# Nanobody variants against a zinc-dependent peptidase

The starting design is a nanobody whose long third loop lies against an acidic, largely helical surface of a zinc-dependent peptidase from Xanthomonadales. Every structure and binding outcome here is computed rather than measured.

Target: MFSLLRRLGDALRPRPEPISDERWQAVVTACALLQPLDAPQSQRLREFCARFLADKQFVALAGAELSAQRCLLIAAQACLPVLELDYDYLRGWYQVLVYPDEFHMRNEHHDEETGVVTDVEDSRIGEAWDYGPLVLSWADIEHDLADPHSGYNVIIHEIAHKLDMRCGAANGIPPLPPGLPRSEWKRTFQQAYEAHQAAVDAGEEALLDADAAESPDEFFAHAAEAWFSNPALVAAAMPAVAELLRRLFRPGRDPASA

Starting design: QVQLVESGGGLVQPGGSLRLSCAASGFPLSVYDMNWVRQPPGKGLEWVSDINKDGDYTTYADSVEGRFTIIRDNDKKMVYLQMTSLKTEDTAVYYCARGSRYKIRRLMLEGKVYEGQGTQVTVSS

Predicted complex (target, then binder):
């Protein structure tokens, strides 16, 4: 019954406006992560972006500027992890909140209207509505676009958390396709997570941020953003993790492909 | 056990100077970016400054740039905030916090500044 009602709701929605060739090419030029996509992948991503722009409400907060170009840049990177999965993995949340930088992201005392605090508390319930908005800093996005192979991508990091939460608990296990056993994922990621924790505790240099040692869900999100940003670096440092990320996100790709 | 202990706050007149200290223990300070955040009376958290793990890159909130300087000494496991030209709007409890700018963003969104007790700075004529 619930899936039928959702399908009826989808059928009643207006079709997304197509994205023009000019706007799409501008996004591909501005975002290096899109450039390795072949023509079918690029067209599918473009279609996902049209759905994303129709489905999500973009809200500029604290004086942030959101142009159509900026919204499309966000949509393209947000859709990139689900390109070979299913767009429906992005359902269940409705807003993209954009601040000019991470340090203007504060709750208002009296007229609190940010959904982030409320949705964090609601996510403890584990319902289909347990995820809050996507909350982003434009300064972080701009930094990532200017240094696209740095190992960081804030949009992909946050999308990784959204994927992780779809299975109930934020434990670093996203929805896995058939043919990728949960036990293999859990064993491999747990071993890498524990090795990372040990390196951080010892004061040693590691590929991922020290913050990735805090919990398995942060480890997954950091590993995912690093893999999209610089997959060869992840493959060199954590080859078993890189292979599982390839099987999840890009199952038709060679393991060392950038 | 991770511990951050802030100190050096006090009462100071506008235009004055103050140096805050953050003593770190229970973790290798040298692998973490470090931050100062503050909470003015009756208001939410405000980020003040950060310094990367190597100490060669610092950033500041617009409201304090040119007046405050963040410093780290990894050998002594200390982080400092040198404050000059203090204003009444600098009145707050000051906390140090470890983590990248990304982690600090999440902590601020969640309303959690909780690793230490903080140190009170009061700027009043």
């Amino acid at each position: 019954m619930f899936s039928l009602l959702r399908r009826l709701g989808d059928a009643l929605r207006p079709r997304p406006e197509p994205i023009s060739d000019e706007r799409w090419q501008a996004v591909v030029t501005a975002c290096a992560l899109l450039q390795p996509l072949d023509a079918p992948q690029s067209q599918r991503l473009r279609e996902f972006c049209a759905r994303f722009l129709a489905d999500k409400q973009f809200v500029a907060l604290a004086g942030a500027e959101l142009s159509a170009q900026r919204c499309l840049l966000i949509a393209a990177q947000a859709c990139l992890p689900v390109l070979e999965l299913d767009y429906d993995y992005l359902r269940g949340w409705y807003q993209v909140l954009v601040y000019p930088d991470e340090f203007h992201m504060r709750n208002e005392h009296h007229d609190e209207e940010t959904g982030v605090v409320t949705d964090v508390e609601d996510s403890r319930i584990g319902e289909a509505w347990d995820y809050g908005p996507l909350v982003l800093s434009w300064a972080d996005i701009e930094h990532d676009l200017a240094d696209p192979h740095s190992g960081y991508n804030v949009i992909i990091h946050e999308i990784a958390h959204k994927l992780d939460m779809r299975c109930g608990a934020a434990n670093g296990i996203p929805p896995l396709p058939p043919g990728l056993p949960r036990s293999e994922w859990k064993r491999t990621f747990q071993q890498a997570y524990e090795a990372h924790q040990a390196a951080v505790d010892a004061g040693e240099e590691a590929l991922l941020d020290a913050d990735a040692a805090e919990s398995p869900d942060e480890f997954f999100a950091h590993a995912a953003e690093a893999w999209f940003s610089n997959p060869a670096l992840v493959a060199a440092a954590m080859p078993a993790v890189a292979e599982l990320l390839r099987r999840l996100f890009r199952p038709g790709r060679d393991p060392a492909s950038a | 056990q991770v511990q951050l202990v802030e100190s050096g706050g006090g009462l100071v007149q506008p235009g004055g100077s103050l140096r805050l200290s953050c003593a770190a223990s229970g973790f290798p300070l040298s692998v973490y970016d470090m931050n100062w955040v503050r909470q003015p009376p009756g208001k939410g958290l405000e980020w003040v400054s950060d310094i990367n793990k190597d100490g060669d890159y610092t950033t500041y909130a617009d409201s304090v740039e040119g007046r405050f300087t963040i410093i780290r000494d990894n050998d002594k496991k200390m982080v400092y905030l040198q404050m000059t030209s203090l204003k009444t709007e600098d009145t707050a409890v000051y906390y140090c916090a470890r983590g990248s700018r990304y982690k600090i963003r999440r902590l601020m969104l969640e309303g959690k500044v909780y690793e230490g007790q903080g140190t009170q700075v009061t700027v009043s004529s």

Numbering is sequential along each chain, without an antibody scheme. Each step tests a mutation against the reference, the best design so far.

## 1. Arg105Leu

Q: Binder Arg105 rests on target Met105 and forms a salt bridge with Glu158. Does predicted binding survive Arg105Leu intact?

A: No, it weakens. No reliable pose emerges, probably because leucine cannot replace the charge pairing.

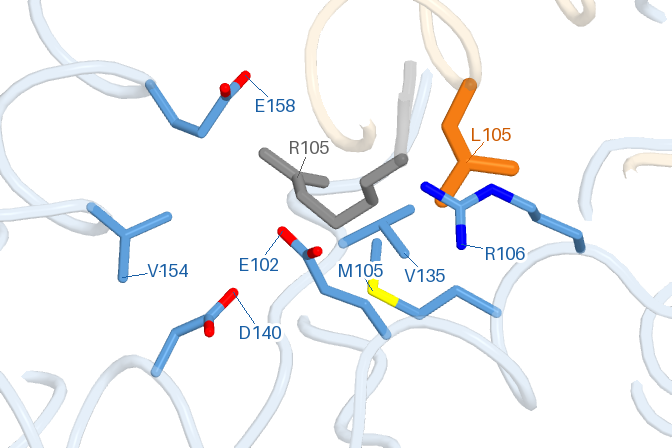
Arg105Leu, with the old side chain gray, the new one orange, and target residues including Met105 and Glu158 blue. Only one of the repeated predictions is pictured each time, with dashes for its possible hydrogen bonds; the discussion ignores those that don't recur across predictions.

## 2. Lys103Asp

Q: Binder Lys103 touches target Asp211 and pairs with Glu214. Does Lys103Asp reduce predicted affinity?

A: Yes, it seems to fall sharply. The pose becomes uncertain; aspartate is likely repelled by those two acids.

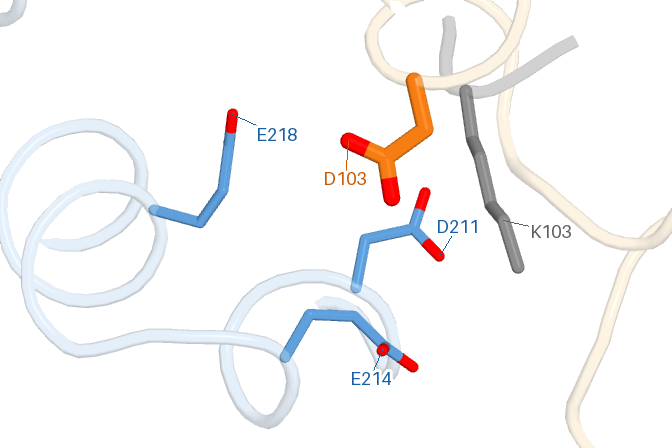
Lys103Asp beside target Asp211, Glu214 and Glu218.

## 3. Tyr102Leu

Q: Binder Tyr102 lies against target Val154 and His157. How would you characterise the effect of Tyr102Leu?

A: Neutral: modelled binding is essentially unaltered. Leucine keeps His157, and the pose shifts. New contacts, including a salt bridge from binder Asp50 to target Arg106, may compensate for losing the ring.

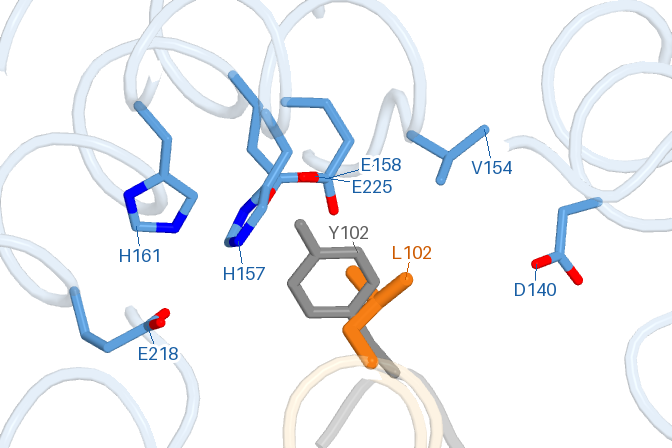
Tyr102Leu near target Val154 and His157.

## 4. Leu109Phe

Q: Binder Leu109 touches target Val135. Is the Leu109Phe variant predicted to bind more tightly or more loosely?

A: Neither; it is expected to bind about as well. In a shifted pose, phenylalanine reaches target Met105 as well as Val135, apparently for little gain.

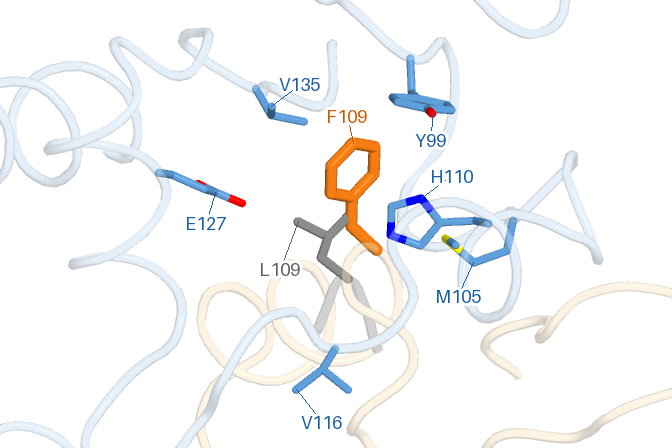
Leu109Phe near target Met105 and Val135.

## 5. Ser100Ala

Q: Binder Ser100 hydrogen-bonds to target Asp211 through both backbone and side chain. How would you describe the impact of Ser100Ala?

A: Strongly negative, by prediction. No dependable pose is found, suggesting that a polar side chain here helps anchor the loop.

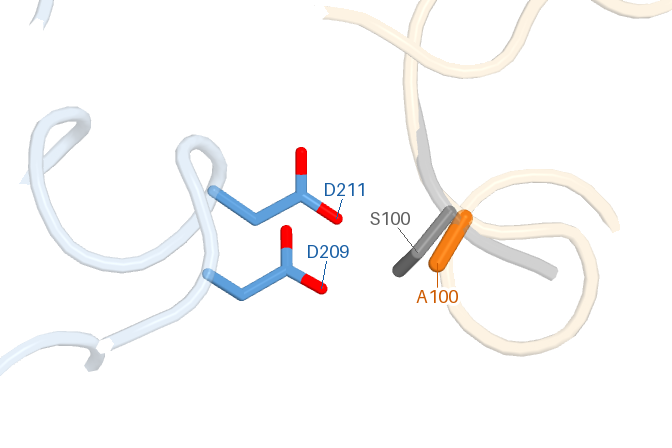
Ser100Ala laid onto the reference pose, with target Asp209 and Asp211.

## 6. Tyr32Asn

Q: Binder Tyr32 sits against target Val200 and Ala210. Does computed binding survive Tyr32Asn intact?

A: No, it weakens. The binder's placement becomes uncertain; small, polar asparagine probably covers this nonpolar patch poorly.

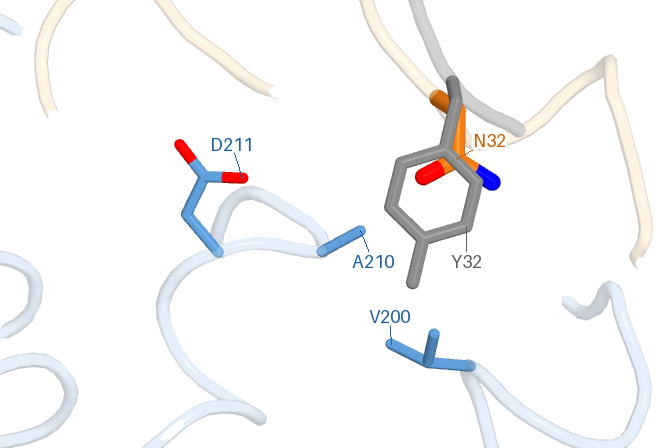
Tyr32Asn beside target Val200, Ala210 and Asp211.

## 7. Tyr32Trp

Q: Does Tyr32Trp, at that same contact with target Val200 and Ala210, reduce affinity?

A: No, predicted affinity increases, and this variant becomes the reference. Tryptophan keeps both contacts and adds target Asp211 and Glu214, while binder Tyr102 gains target His222. The larger ring probably fills the space better.

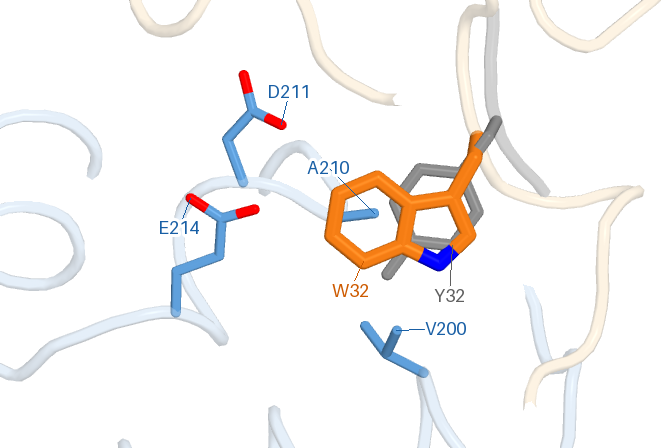
Tyr32Trp beside target Val200, Ala210, Asp211 and Glu214.

## 8. Lys103Arg

Q: Binder Lys103 still touches target Asp211 and pairs with Glu214. How would you characterise Lys103Arg?

A: Neutral: predicted binding barely moves. Arginine keeps these contacts while neighbouring ones rearrange, so either long, positive side chain seems to serve. Lysine stays.

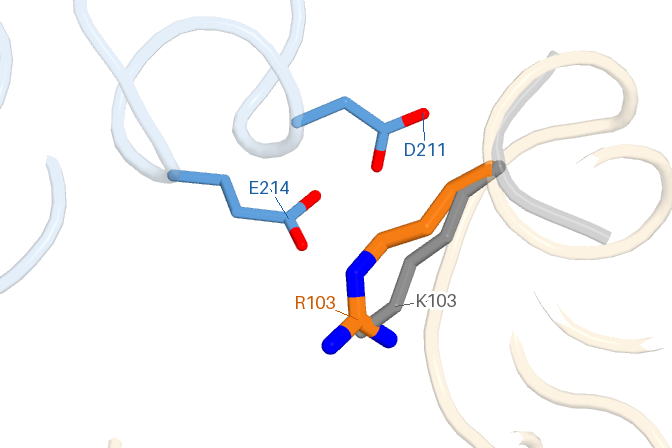
Lys103Arg beside target Asp211 and Glu214.

## 9. Ser30Asn

Q: Binder Ser30 only grazes target Gly203. Does Ser30Asn tighten or loosen modelled binding?

A: Neither; it stays about level. Asparagine hydrogen-bonds to the Gly203 backbone, while binder Arg106 loses its packing against target His161. A bond at the interface's edge may gain little over one to water.

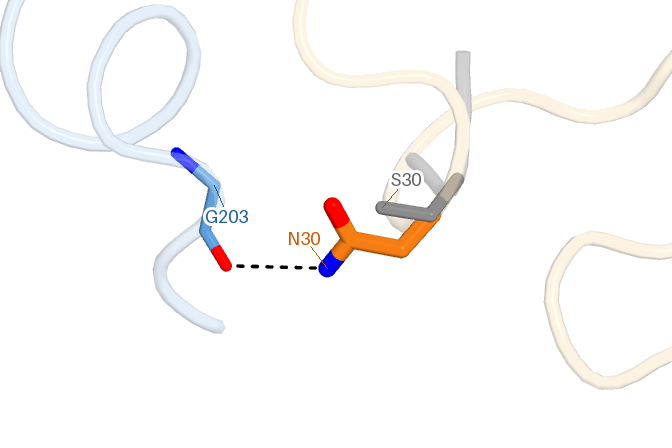
Ser30Asn beside target Gly203.

## 10. Ser100Asn

Q: Binder Ser100 holds target Asp211 by hydrogen bonds. How would you describe the predicted impact of Ser100Asn?

A: Positive, most likely, and the mutation joins the reference. Asparagine keeps the backbone bond, rests against Asp211, and hydrogen-bonds to target Asp209 and His222. This wider network seems to outweigh losses elsewhere, including binder Arg106's salt bridge to target Glu158.

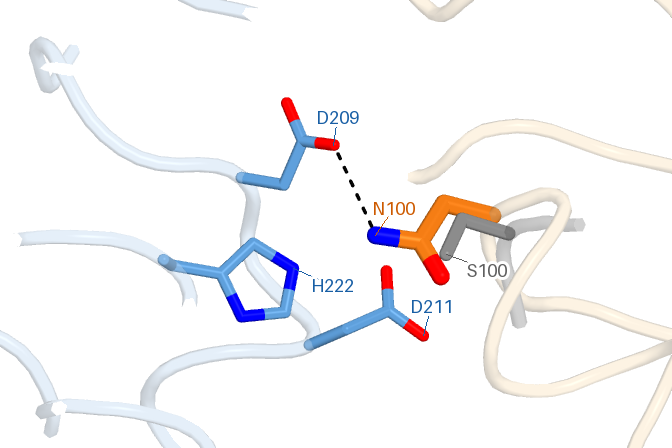
Ser100Asn among target Asp209, Asp211 and His222.

## 11. Arg105Tyr

Q: Binder Arg105 now pairs with target Asp140 and Glu158 while touching Met105. Does predicted binding survive Arg105Tyr intact?

A: No, it weakens. Tyrosine contacts target Met105, His109 and Val135 and hydrogen-bonds to His109, which apparently cannot repay the lost salt bridges.

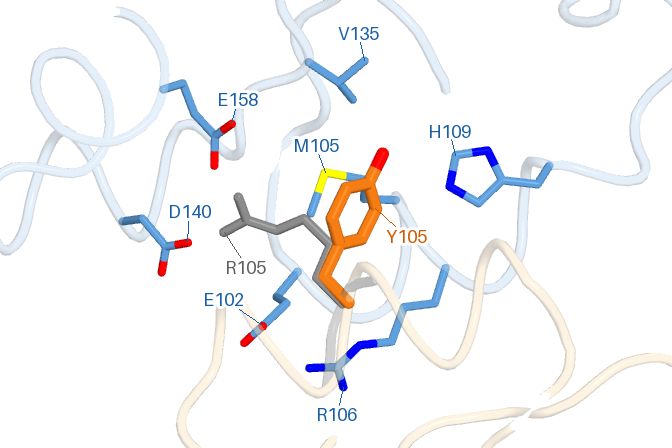
Arg105Tyr among target Met105, His109, Val135, Asp140 and Glu158.

## 12. Val31Ser

Q: Binder Val31 leans on target Gly203. Does Val31Ser reduce affinity?

A: No, computed affinity seems steady. Serine hydrogen-bonds to the backbone of target Val200, plausibly an even trade for lost packing.

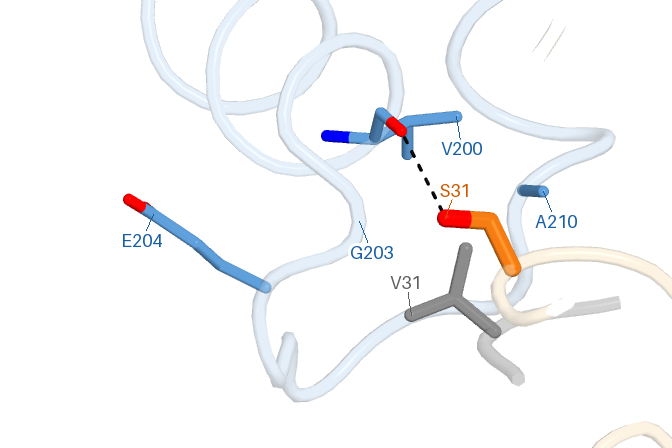
Val31Ser near target Val200 and Gly203.

## 13. Leu109Ile

Q: In this reference, binder Leu109 merely brushes target Arg106. How would you characterise Leu109Ile?

A: Unfavourable: predicted binding suffers. Isoleucine reaches target Val135, but the pose shifts, separating binder Ala61 from target Phe103 and breaking binder Asn100's bond to target His222. Branching close to the backbone may disturb the loop.

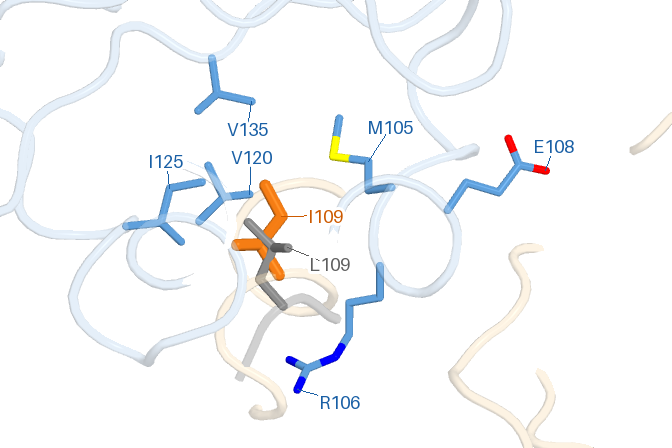
Leu109Ile near target Met105, Arg106 and Val135.

## 14. Met108Leu

Q: Binder Met108 makes only glancing contact with target Arg106. Is the Met108Leu variant expected to bind more tightly or more loosely?

A: More tightly than the reference, by prediction, so it takes over. Leucine nestles against target Glu102 and Met105, and its backbone hydrogen-bonds to that of target Asn107. Its compact shape may seat the loop better, although binder Lys103 loses packing against target Glu214.

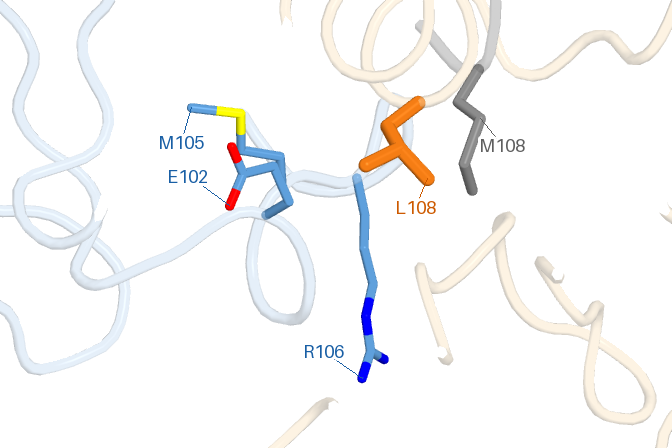
Met108Leu beside target Glu102, Met105 and Arg106.

## 15. Lys103His

Q: Binder Lys103 retains its salt bridge to target Glu214. How would you describe the modelled impact of Lys103His?

A: Negative, most likely. Histidine scarcely reaches target Asp211 and Glu214; it is probably too short and too seldom charged to sustain the bridge.

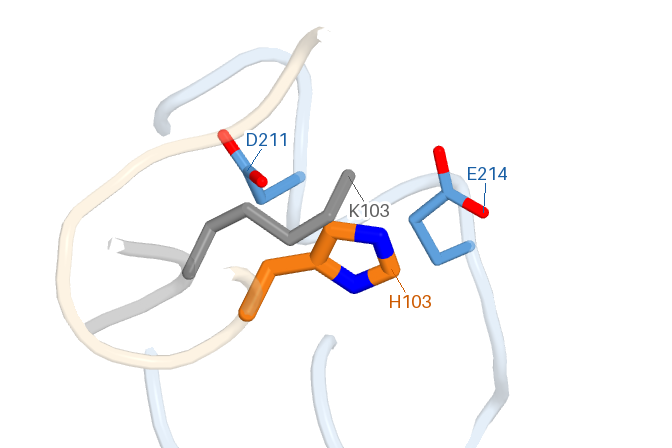
Lys103His beside target Asp211 and Glu214.

## 16. Tyr102Arg

Q: Binder Tyr102 now lies against target Val154, His157, His222 and Glu225, hydrogen-bonding to Glu225. Does predicted binding survive Tyr102Arg intact?

A: No, it weakens greatly. Arginine pairs with Glu225 and touches target Asp140 and Val154, but leaves both histidines. The pose shifts, and binder Asn100 loses its bond to His222. Packing against His157, which leucine preserved, may matter more here than charge.

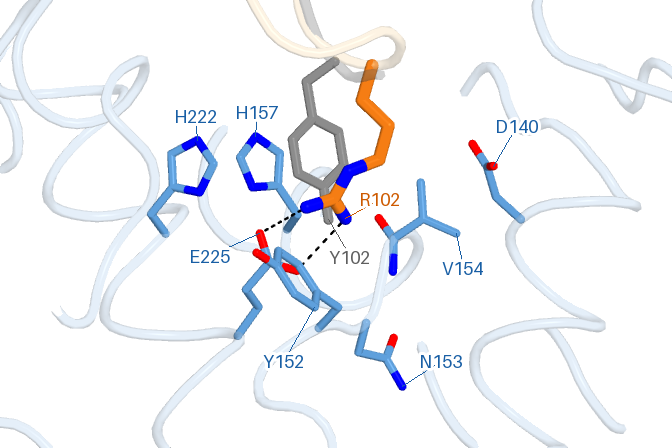
Tyr102Arg among target Val154, His157, His222 and Glu225.

## The best design and what the target favours

The top-ranked variant carries Tyr32Trp, Ser100Asn and Met108Leu. It is predicted to bind far better than the start, with a confidently modelled interface.

Final design: QVQLVESGGGLVQPGGSLRLSCAASGFPLSVWDMNWVRQPPGKGLEWVSDINKDGDYTTYADSVEGRFTIIRDNDKKMVYLQMTSLKTEDTAVYYCARGNRYKIRRLLLEGKVYEGQGTQVTVSS

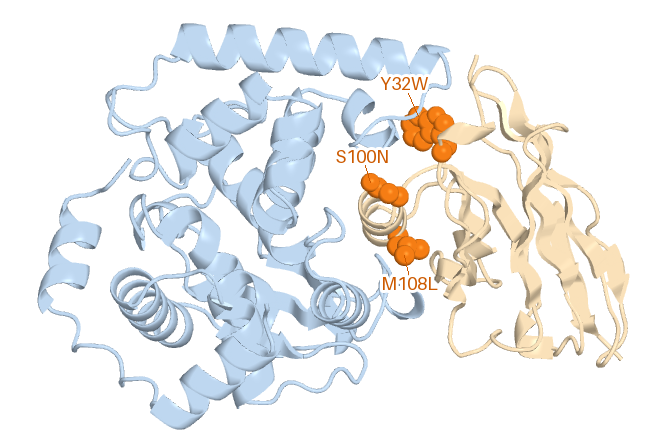
The final complex, with the target pale blue, the binder pale orange and the mutated side chains as orange spheres.

The predictions favour long, positive side chains at binder positions 103 and 105, facing target Glu214 and Glu158 respectively. Lysine or arginine serves at 103, and arginine leads at 105. Binder position 100 needs hydrogen bonding, best supplied by asparagine among the residues tried.

For packing, they favour a large aromatic at binder position 32 over target Val200 and Ala210, tyrosine or leucine at 102 against target His157, and leucine at 108 against target Glu102 and Met105. Binder positions 30 and 31 tolerate the polar replacements tested, and 109 accepts leucine or phenylalanine.

In the binder, the predictions argue against aspartate or histidine at 103, uncharged residues at 105, alanine at 100, asparagine at 32 and isoleucine at 109. They also disfavour arginine at 102: even on this acidic surface, a new salt bridge need not make up for lost fit.